Recognition of a Roadblock/LAMTOR2 domain by an antibody Fv

The surface covered by this antibody Fv is formed by two helices and the neighboring strands and loops of a Roadblock/LAMTOR2 domain-containing protein from Thermotogota. It is rich in leucine, with charged side chains among the nonpolar ones. All structures and effects on binding described here are computed by a structure prediction model, and none is measured in a laboratory.

Target sequence: MLESEIQKFVMELESLSPELGIELRLINEKGESLGTELPCRVPSLSIALAVSTGTRSTTSSEGILVSVIPVNVRGNKFLLAVFGEVTQDTGYRLLSKLPELIMRSGNHGQL

Starting Fv: VH: QVQLVQSGAEVKKPGASVKVSCKAFGYTFTKYLIHWVRQAPGQGLEWVGWIKPKDGRTNYAQKFQGRVTMTRDTSISTAYMELSRLRSDDTAVYYCARGGGWGEGASIWGQGTMVTVSS VL: DIQMTQSPSSVSASVGDRVTIACRASESVAFLLNWYQQRPGKAPQLLIYAADFLGSGVPSRFSGSGSGTDFTLTINSLQPEDFATYYCQQMLSRPKTFGGGTKLEIK

Predicted structure:
Amino acid sequence: MLESEIQKFVMELESLSPELGIELRLINEKGESLGTELPCRVPSLSIALAVSTGTRSTTSSEGILVSVIPVNVRGNKFLLAVFGEVTQDTGYRLLSKLPELIMRSGNHGQL
Amino acid sequence: QVQLVQSGAEVKKPGASVKVSCKAFGYTFTKYLIHWVRQAPGQGLEWVGWIKPKDGRTNYAQKFQGRVTMTRDTSISTAYMELSRLRSDDTAVYYCARGGGWGEGASIWGQGTMVTVSS
Amino acid sequence: DIQMTQSPSSVSASVGDRVTIACRASESVAFLLNWYQQRPGKAPQLLIYAADFLGSGVPSRFSGSGSGTDFTLTINSLQPEDFATYYCQQMLSRPKTFGGGTKLEIK
């Protein structure tokens, strides 16, 4: 039951990827995807920083911006992984709005 | 520069089909969605659907489901929209547009293809 | 389908004026709302995305605001090249519905 609710959230989250022109994944603290395969590796330092600080950790490599955002889904701690082309304005600005969009899917208040 | 170049105007009879092409230049074709939007003469914009060039997935407005087919050929960076069983109210300019990354929407537009359906 | 209602359908204004155009969605689209400008005989051009982000190369006199169901495009200090039709579009769900358009006429 709880796992099915998390998988429903994962499916809804990943359905936004085409519309936003980015890749969205829910991952655990080991960096493992709860849904489809990651498009590239999430740096372990980014995961560690996000977990320890409780705040977003963002880095870029080879033209890909990777952001890791701590989230709470149905009382369980996960990380939102965001992948997209590096852009100075667009990427960082959209990252600031993602919690609002994600909250509309019934997840409460942990971003 | 980044651009989308569409095929030329078409004149069709009711019941026929039309296939409009959209060739991408100056960017990696498989990284962005291609949207199709039409505009009847003197009217507003109407979303037809999108295709994801990387894997060929499509998403159509329900109004066009069963009559529209969107495809692509990644080897020539070209997207296609085919509309079948044409009627006079399908007369419109058909645009392809590239969806931008990070939610930017349709940042690059083709020049449009006029499709005229008349007896 | 999410209905997008624009108002006014047309507006007449002078160079230098501030113009405000409204867009209302029949249900929440969060921030997934874009604005396009279409000059006569031309393809649309992106102005605003994600409700309030300025598109690349778009002059700063354009701004967007709103979230949920109510959105506004504002043009500060109207210029002659701003004579066009403006469309909002929601990007949350299929079909990605456009508003009916607002025609901005100079003078």

Residues are numbered sequentially along each chain, without an antibody numbering scheme. At the start, heavy-chain W102 lies among target I22, L65, V82, L94 and L95 and hydrogen-bonds to the backbone of target L20 and E85. Light-chain F31 rests against target L94, K97 and L101. Salt bridges join heavy-chain K31 to target E85, light-chain D52 to target K97, and light-chain K96 to target E19. Each variant is made from and compared with the best design so far, called the parent.

The first variant is light-chain A30V/L92I. In CDR-L1, A30 grazes target L101 and R104, while L92 in CDR-L3 leans on target R104. The pair ranks better and becomes the parent. V30 sits against target E100, L101 and R104, I92 only brushes target L101, and heavy-chain Y32 gains a hydrogen bond to target E85. Valine plausibly fills space along the helix, although this comparison cannot separate the two mutations.

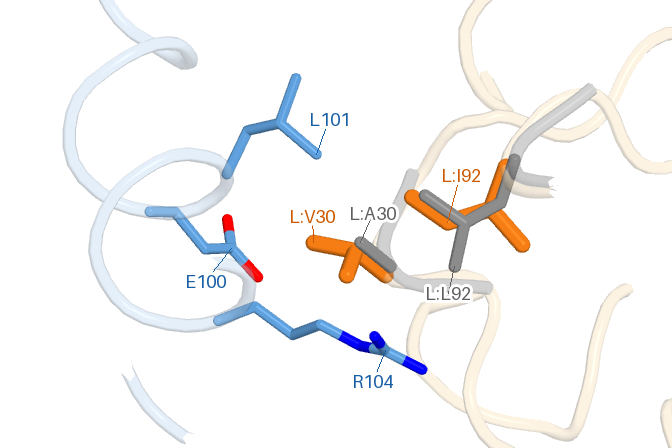
Light-chain A30V/L92I, with old side chains in gray, new ones in orange, and target E100, L101 and R104 in blue. Each close-up shows one of several predicted models, with close polar atoms joined by dashes; a bond that most other predictions lack is treated as absent in the text.

Light-chain M91L replaces a CDR-L3 methionine that just reaches target E19. The mutation is computed to be favorable and is kept. Leucine makes the same marginal contact, so the contacts do not explain the gain.

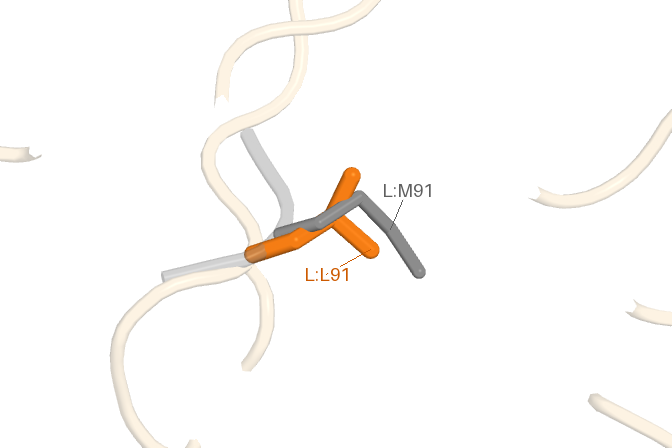
Light-chain M91L, with no target residue near enough to be drawn.

Light-chain F31S/L91K alters the CDR-L1 ring lying on target L94, K97, E100 and L101, along with the leucine near target E19. The variant ranks far worse, and the model cannot place it on the target with confidence. Loss of a broad nonpolar contact is a likely cause, but the added charge may also contribute.

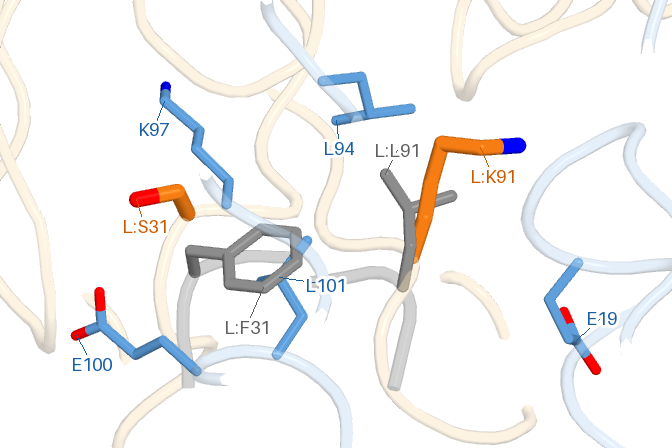
Light-chain F31S/L91K with target E19, L94, K97, E100 and L101.

In CDR-L2, light-chain F53Y adds a hydroxyl to a ring that contacts target R93, L94 and K97. This variant is predicted to bind worse. Tyrosine lies against target T90 and R93, suggesting that accommodating the polar group draws the ring away from L94 and K97.

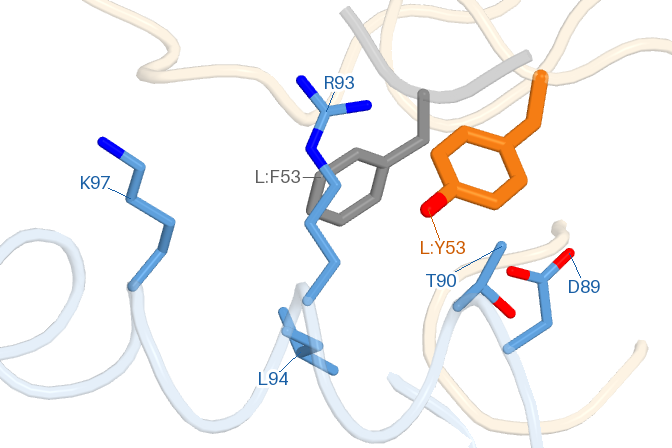
Light-chain F53Y with target D89, T90, R93, L94 and K97.

Heavy-chain W102F changes the CDR-H3 tryptophan surrounded by target I22, L65, V82, L94 and L95. By the model, the Fv is now far less likely to bind, and no reliable complex emerges. Phenylalanine is smaller and lacks the indole NH, so it probably underfills the pocket and forfeits the hydrogen bond to the target E85 backbone.

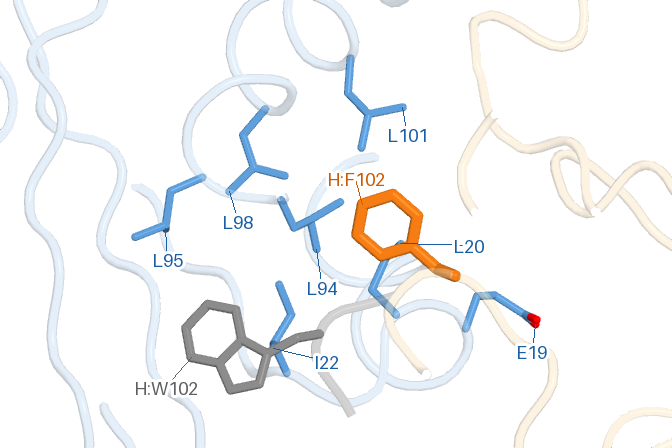
Heavy-chain W102F laid onto the parent's pose, with target L20, I22, L94 and L95 among the residues drawn.

Light-chain I92L restores the original leucine where isoleucine lightly touches target L16 and L101. It ranks about the same, and the parent keeps I92. Leucine skims target L16, L101 and R104. Since either isomer serves, the earlier gain from light-chain A30V/L92I probably comes from V30.

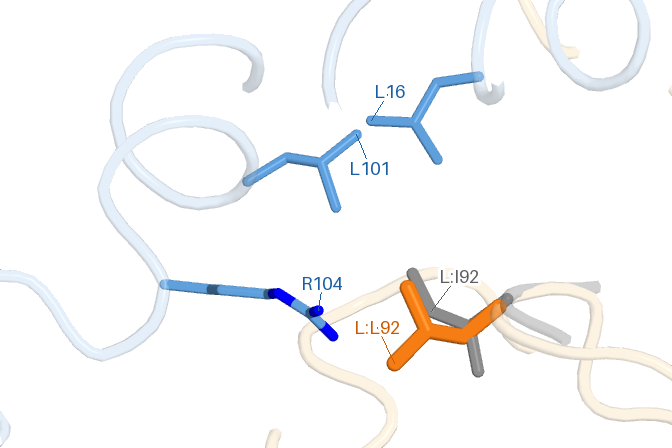
Light-chain I92L with target L16, L101 and R104.

Heavy-chain W50F/R57W changes two CDR-H2 residues: W50 covers target P18 and hydrogen-bonds to target E19, while R57 only grazes P18. The combination is computed to be strongly unfavorable, leaving the binding geometry uncertain. Phenylalanine cannot donate the side-chain hydrogen bond, and the new tryptophan may crowd the interface; either could be responsible.

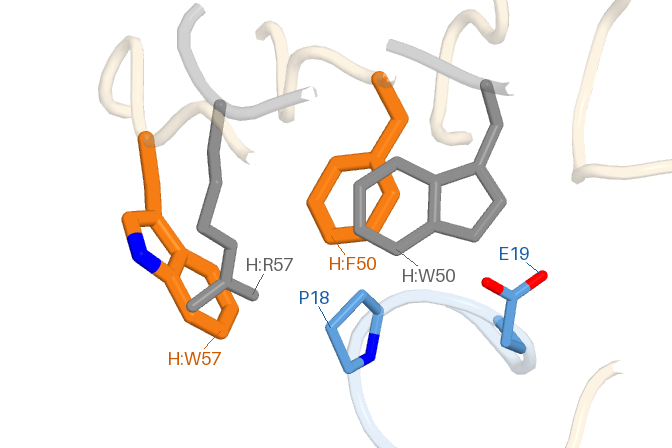
Heavy-chain W50F/R57W with target P18 and E19.

Light-chain L54K/L91V replaces two leucines with faint contacts, L54 of CDR-L2 to target R93 and L91 to target E19. It ranks far worse. K54 still brushes target R93, V91 has no consistent contact, and the Fv shifts. Heavy-chain L33 leaves target P18, while heavy-chain W50 and W102 lose their hydrogen bonds to target E19 and L20, respectively. New contacts, such as heavy-chain Y32 against target T87, apparently fail to compensate. Light-chain position 91 may help support the loops, but its role is not isolated here.

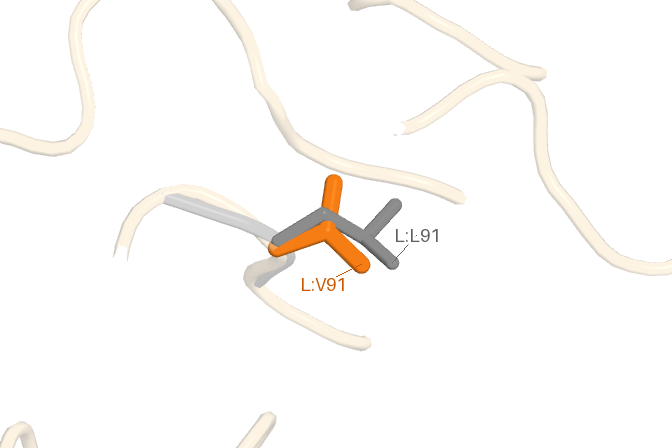
Light-chain L91V, with the parent laid onto the variant's pose and no target residue in drawing range.

Heavy-chain W102S puts a small polar residue in place of the ring enclosed by target I22, L65, V82 and their neighbors. Predicted binding is far worse, with no dependable placement of the Fv. Taken with the phenylalanine result, this suggests that the pocket needs the size and hydrogen-bonding geometry of an indole.

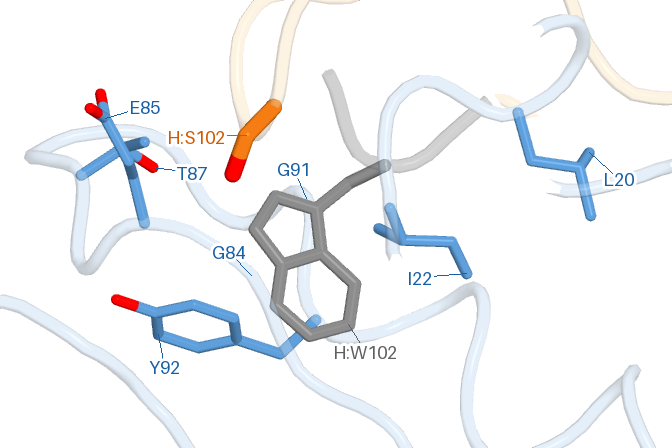
Heavy-chain W102S laid onto the parent's pose, with target L20, I22, G84, E85, T87, G91 and Y92.

Heavy-chain G101N is paired with light-chain K96L. The CDR-H3 glycine just meets target L20 and G21, and the CDR-L3 lysine forms a salt bridge with target E19. This variant is predicted to bind better and becomes the parent. N101 keeps the glycine's faint contacts, while L96 lies against target E19 without the charge pair. Light-chain Y49 and the light-chain L54 backbone gain hydrogen bonds to target R93, and light-chain R94 gains one to the target S15 backbone. Heavy-chain W102 and light-chain F53 both lose their packing against target L94. The new bonds may outweigh the losses, though neither mutation can be credited alone.

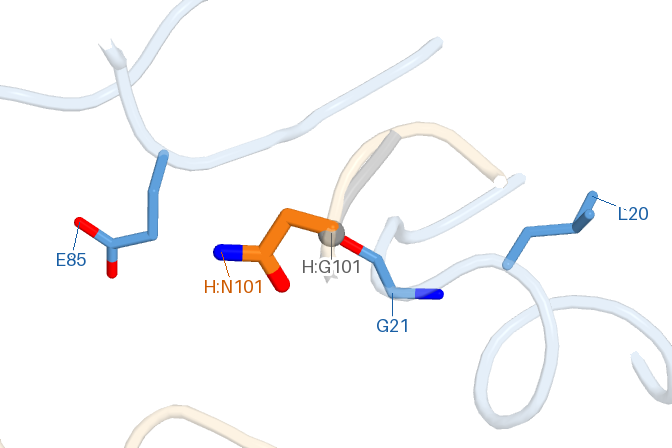
Heavy-chain G101N with target L20, G21 and E85.

Heavy-chain G100H comes with light-chain F31Y. The glycine, in CDR-H3, skirts target L20 and G21, and the phenylalanine spans target L94, K97, L98, E100 and L101. The model finds the variant much less likely to bind and gives it no trustworthy pose. Histidine may not fit the loop, or the tyrosine hydroxyl may be buried among leucines without a partner.

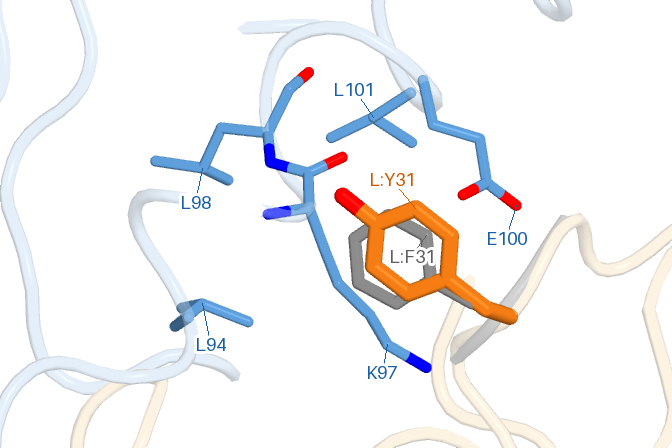
Light-chain F31Y laid onto the parent's pose, with target L94, K97, L98, E100 and L101.

Light-chain Y49Q replaces a framework tyrosine hydrogen-bonded to target R93. The mutation is computed to be unfavorable. Glutamine only grazes target T90, and target K97 loses both its hydrogen bond to the light-chain A50 backbone and its salt bridge to light-chain D52. CDR-H3 gains some packing, evidently not enough. The tyrosine probably helps align CDR-L2 with the helix.

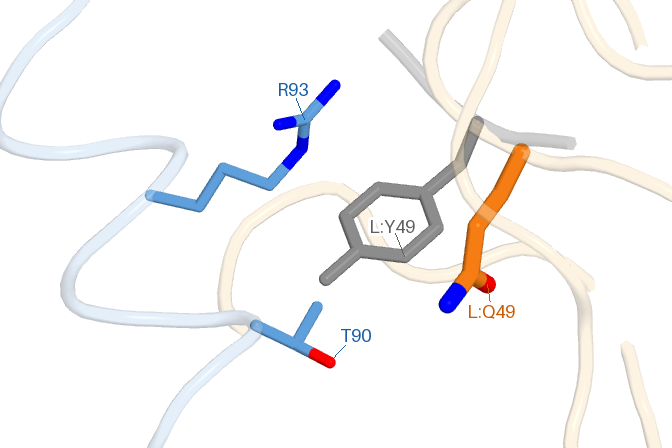
Light-chain Y49Q with target T90 and R93.

Heavy-chain R57E reverses the charge of a residue that now has no persistent contact with the target. Predicted binding is essentially unchanged, and the parent stays. Glutamate likewise finds no steady partner. The result for heavy-chain W50F/R57W is therefore unlikely to reflect loss of the arginine itself.

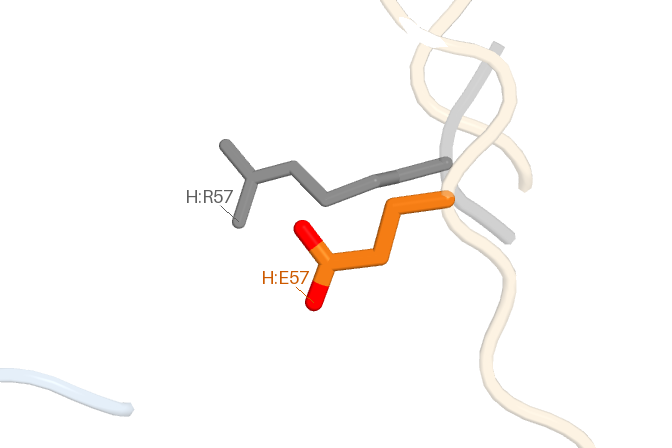
Heavy-chain R57E, with no target residue close enough to show.

In light-chain L54Q/I92M, the original leucine hydrogen-bonds through its backbone to target R93, and the isoleucine rests on target L16. The variant ranks level with the parent and is not carried forward. Q54 preserves the bond, which needs no particular side chain, while M92 lightly touches target L16 and L101.

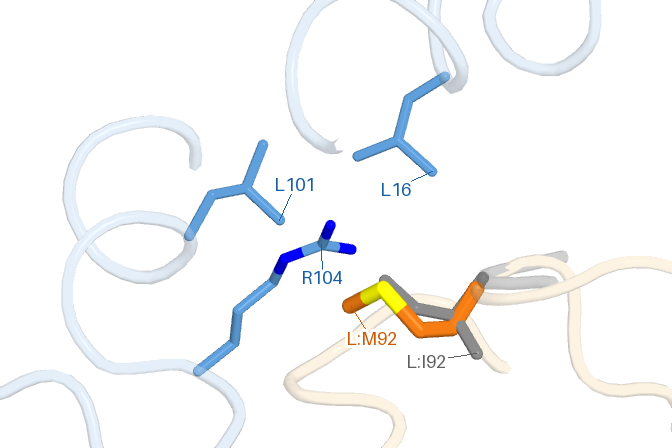
Light-chain I92M with target L16, L101 and R104.

Heavy-chain N101H replaces the asparagine that brushes target L20 and G21. It is computed to be about neutral, so N101 remains. Histidine settles against target G21 and E85, but the added contact brings no predicted gain, perhaps because shedding water from polar groups offsets it.

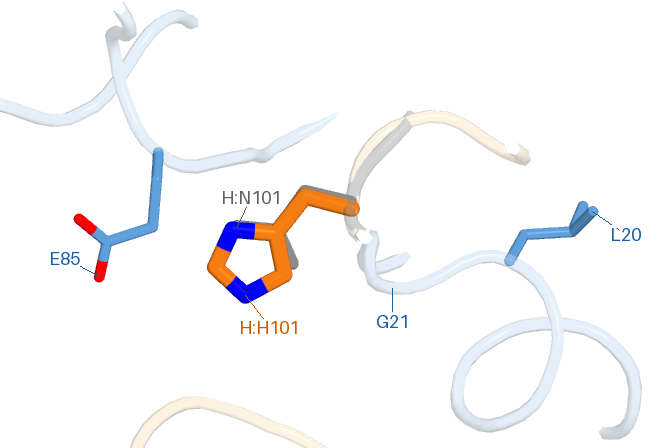
Heavy-chain N101H with target L20, G21 and E85.

The best design overall carries heavy-chain G101N and light-chain A30V/M91L/L92I/K96L. It ranks far better than the starting Fv, and its interface is predicted with confidence.

Final Fv: VH: QVQLVQSGAEVKKPGASVKVSCKAFGYTFTKYLIHWVRQAPGQGLEWVGWIKPKDGRTNYAQKFQGRVTMTRDTSISTAYMELSRLRSDDTAVYYCARGGNWGEGASIWGQGTMVTVSS VL: DIQMTQSPSSVSASVGDRVTIACRASESVVFLLNWYQQRPGKAPQLLIYAADFLGSGVPSRFSGSGSGTDFTLTINSLQPEDFATYYCQQLISRPLTFGGGTKLEIK

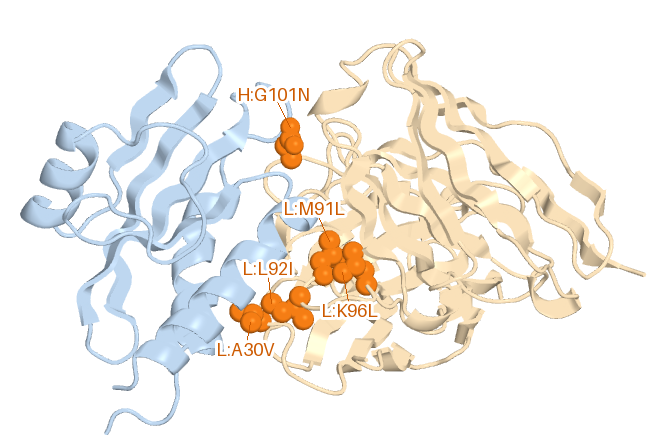
The final complex, with the target in pale blue, the Fv in pale orange, and side chains that differ from the start as orange spheres.

Against this target, the predictions favor tryptophan at heavy-chain 102, filling the nonpolar pocket and bonding to the target backbone. Along the helix from target R93 to R104, they favor light-chain V30, Y49 and F53, with light-chain D52 paired to target K97. Light-chain F31 and heavy-chain W50 also appear to carry the interface, although each is changed only alongside another residue. Leucine is preferred at light-chain 91 despite its scant contact, and heavy-chain N101 with light-chain L96 is favored as a pair. Heavy-chain 57 tolerates either charge, and light-chain 92 accepts several nonpolar side chains. The predictions argue against shrinking the central aromatic residues or adding hydroxyls to the phenylalanines on the helix and, less certainly, against lysine or valine at light-chain 91 and bulk at heavy-chain 100.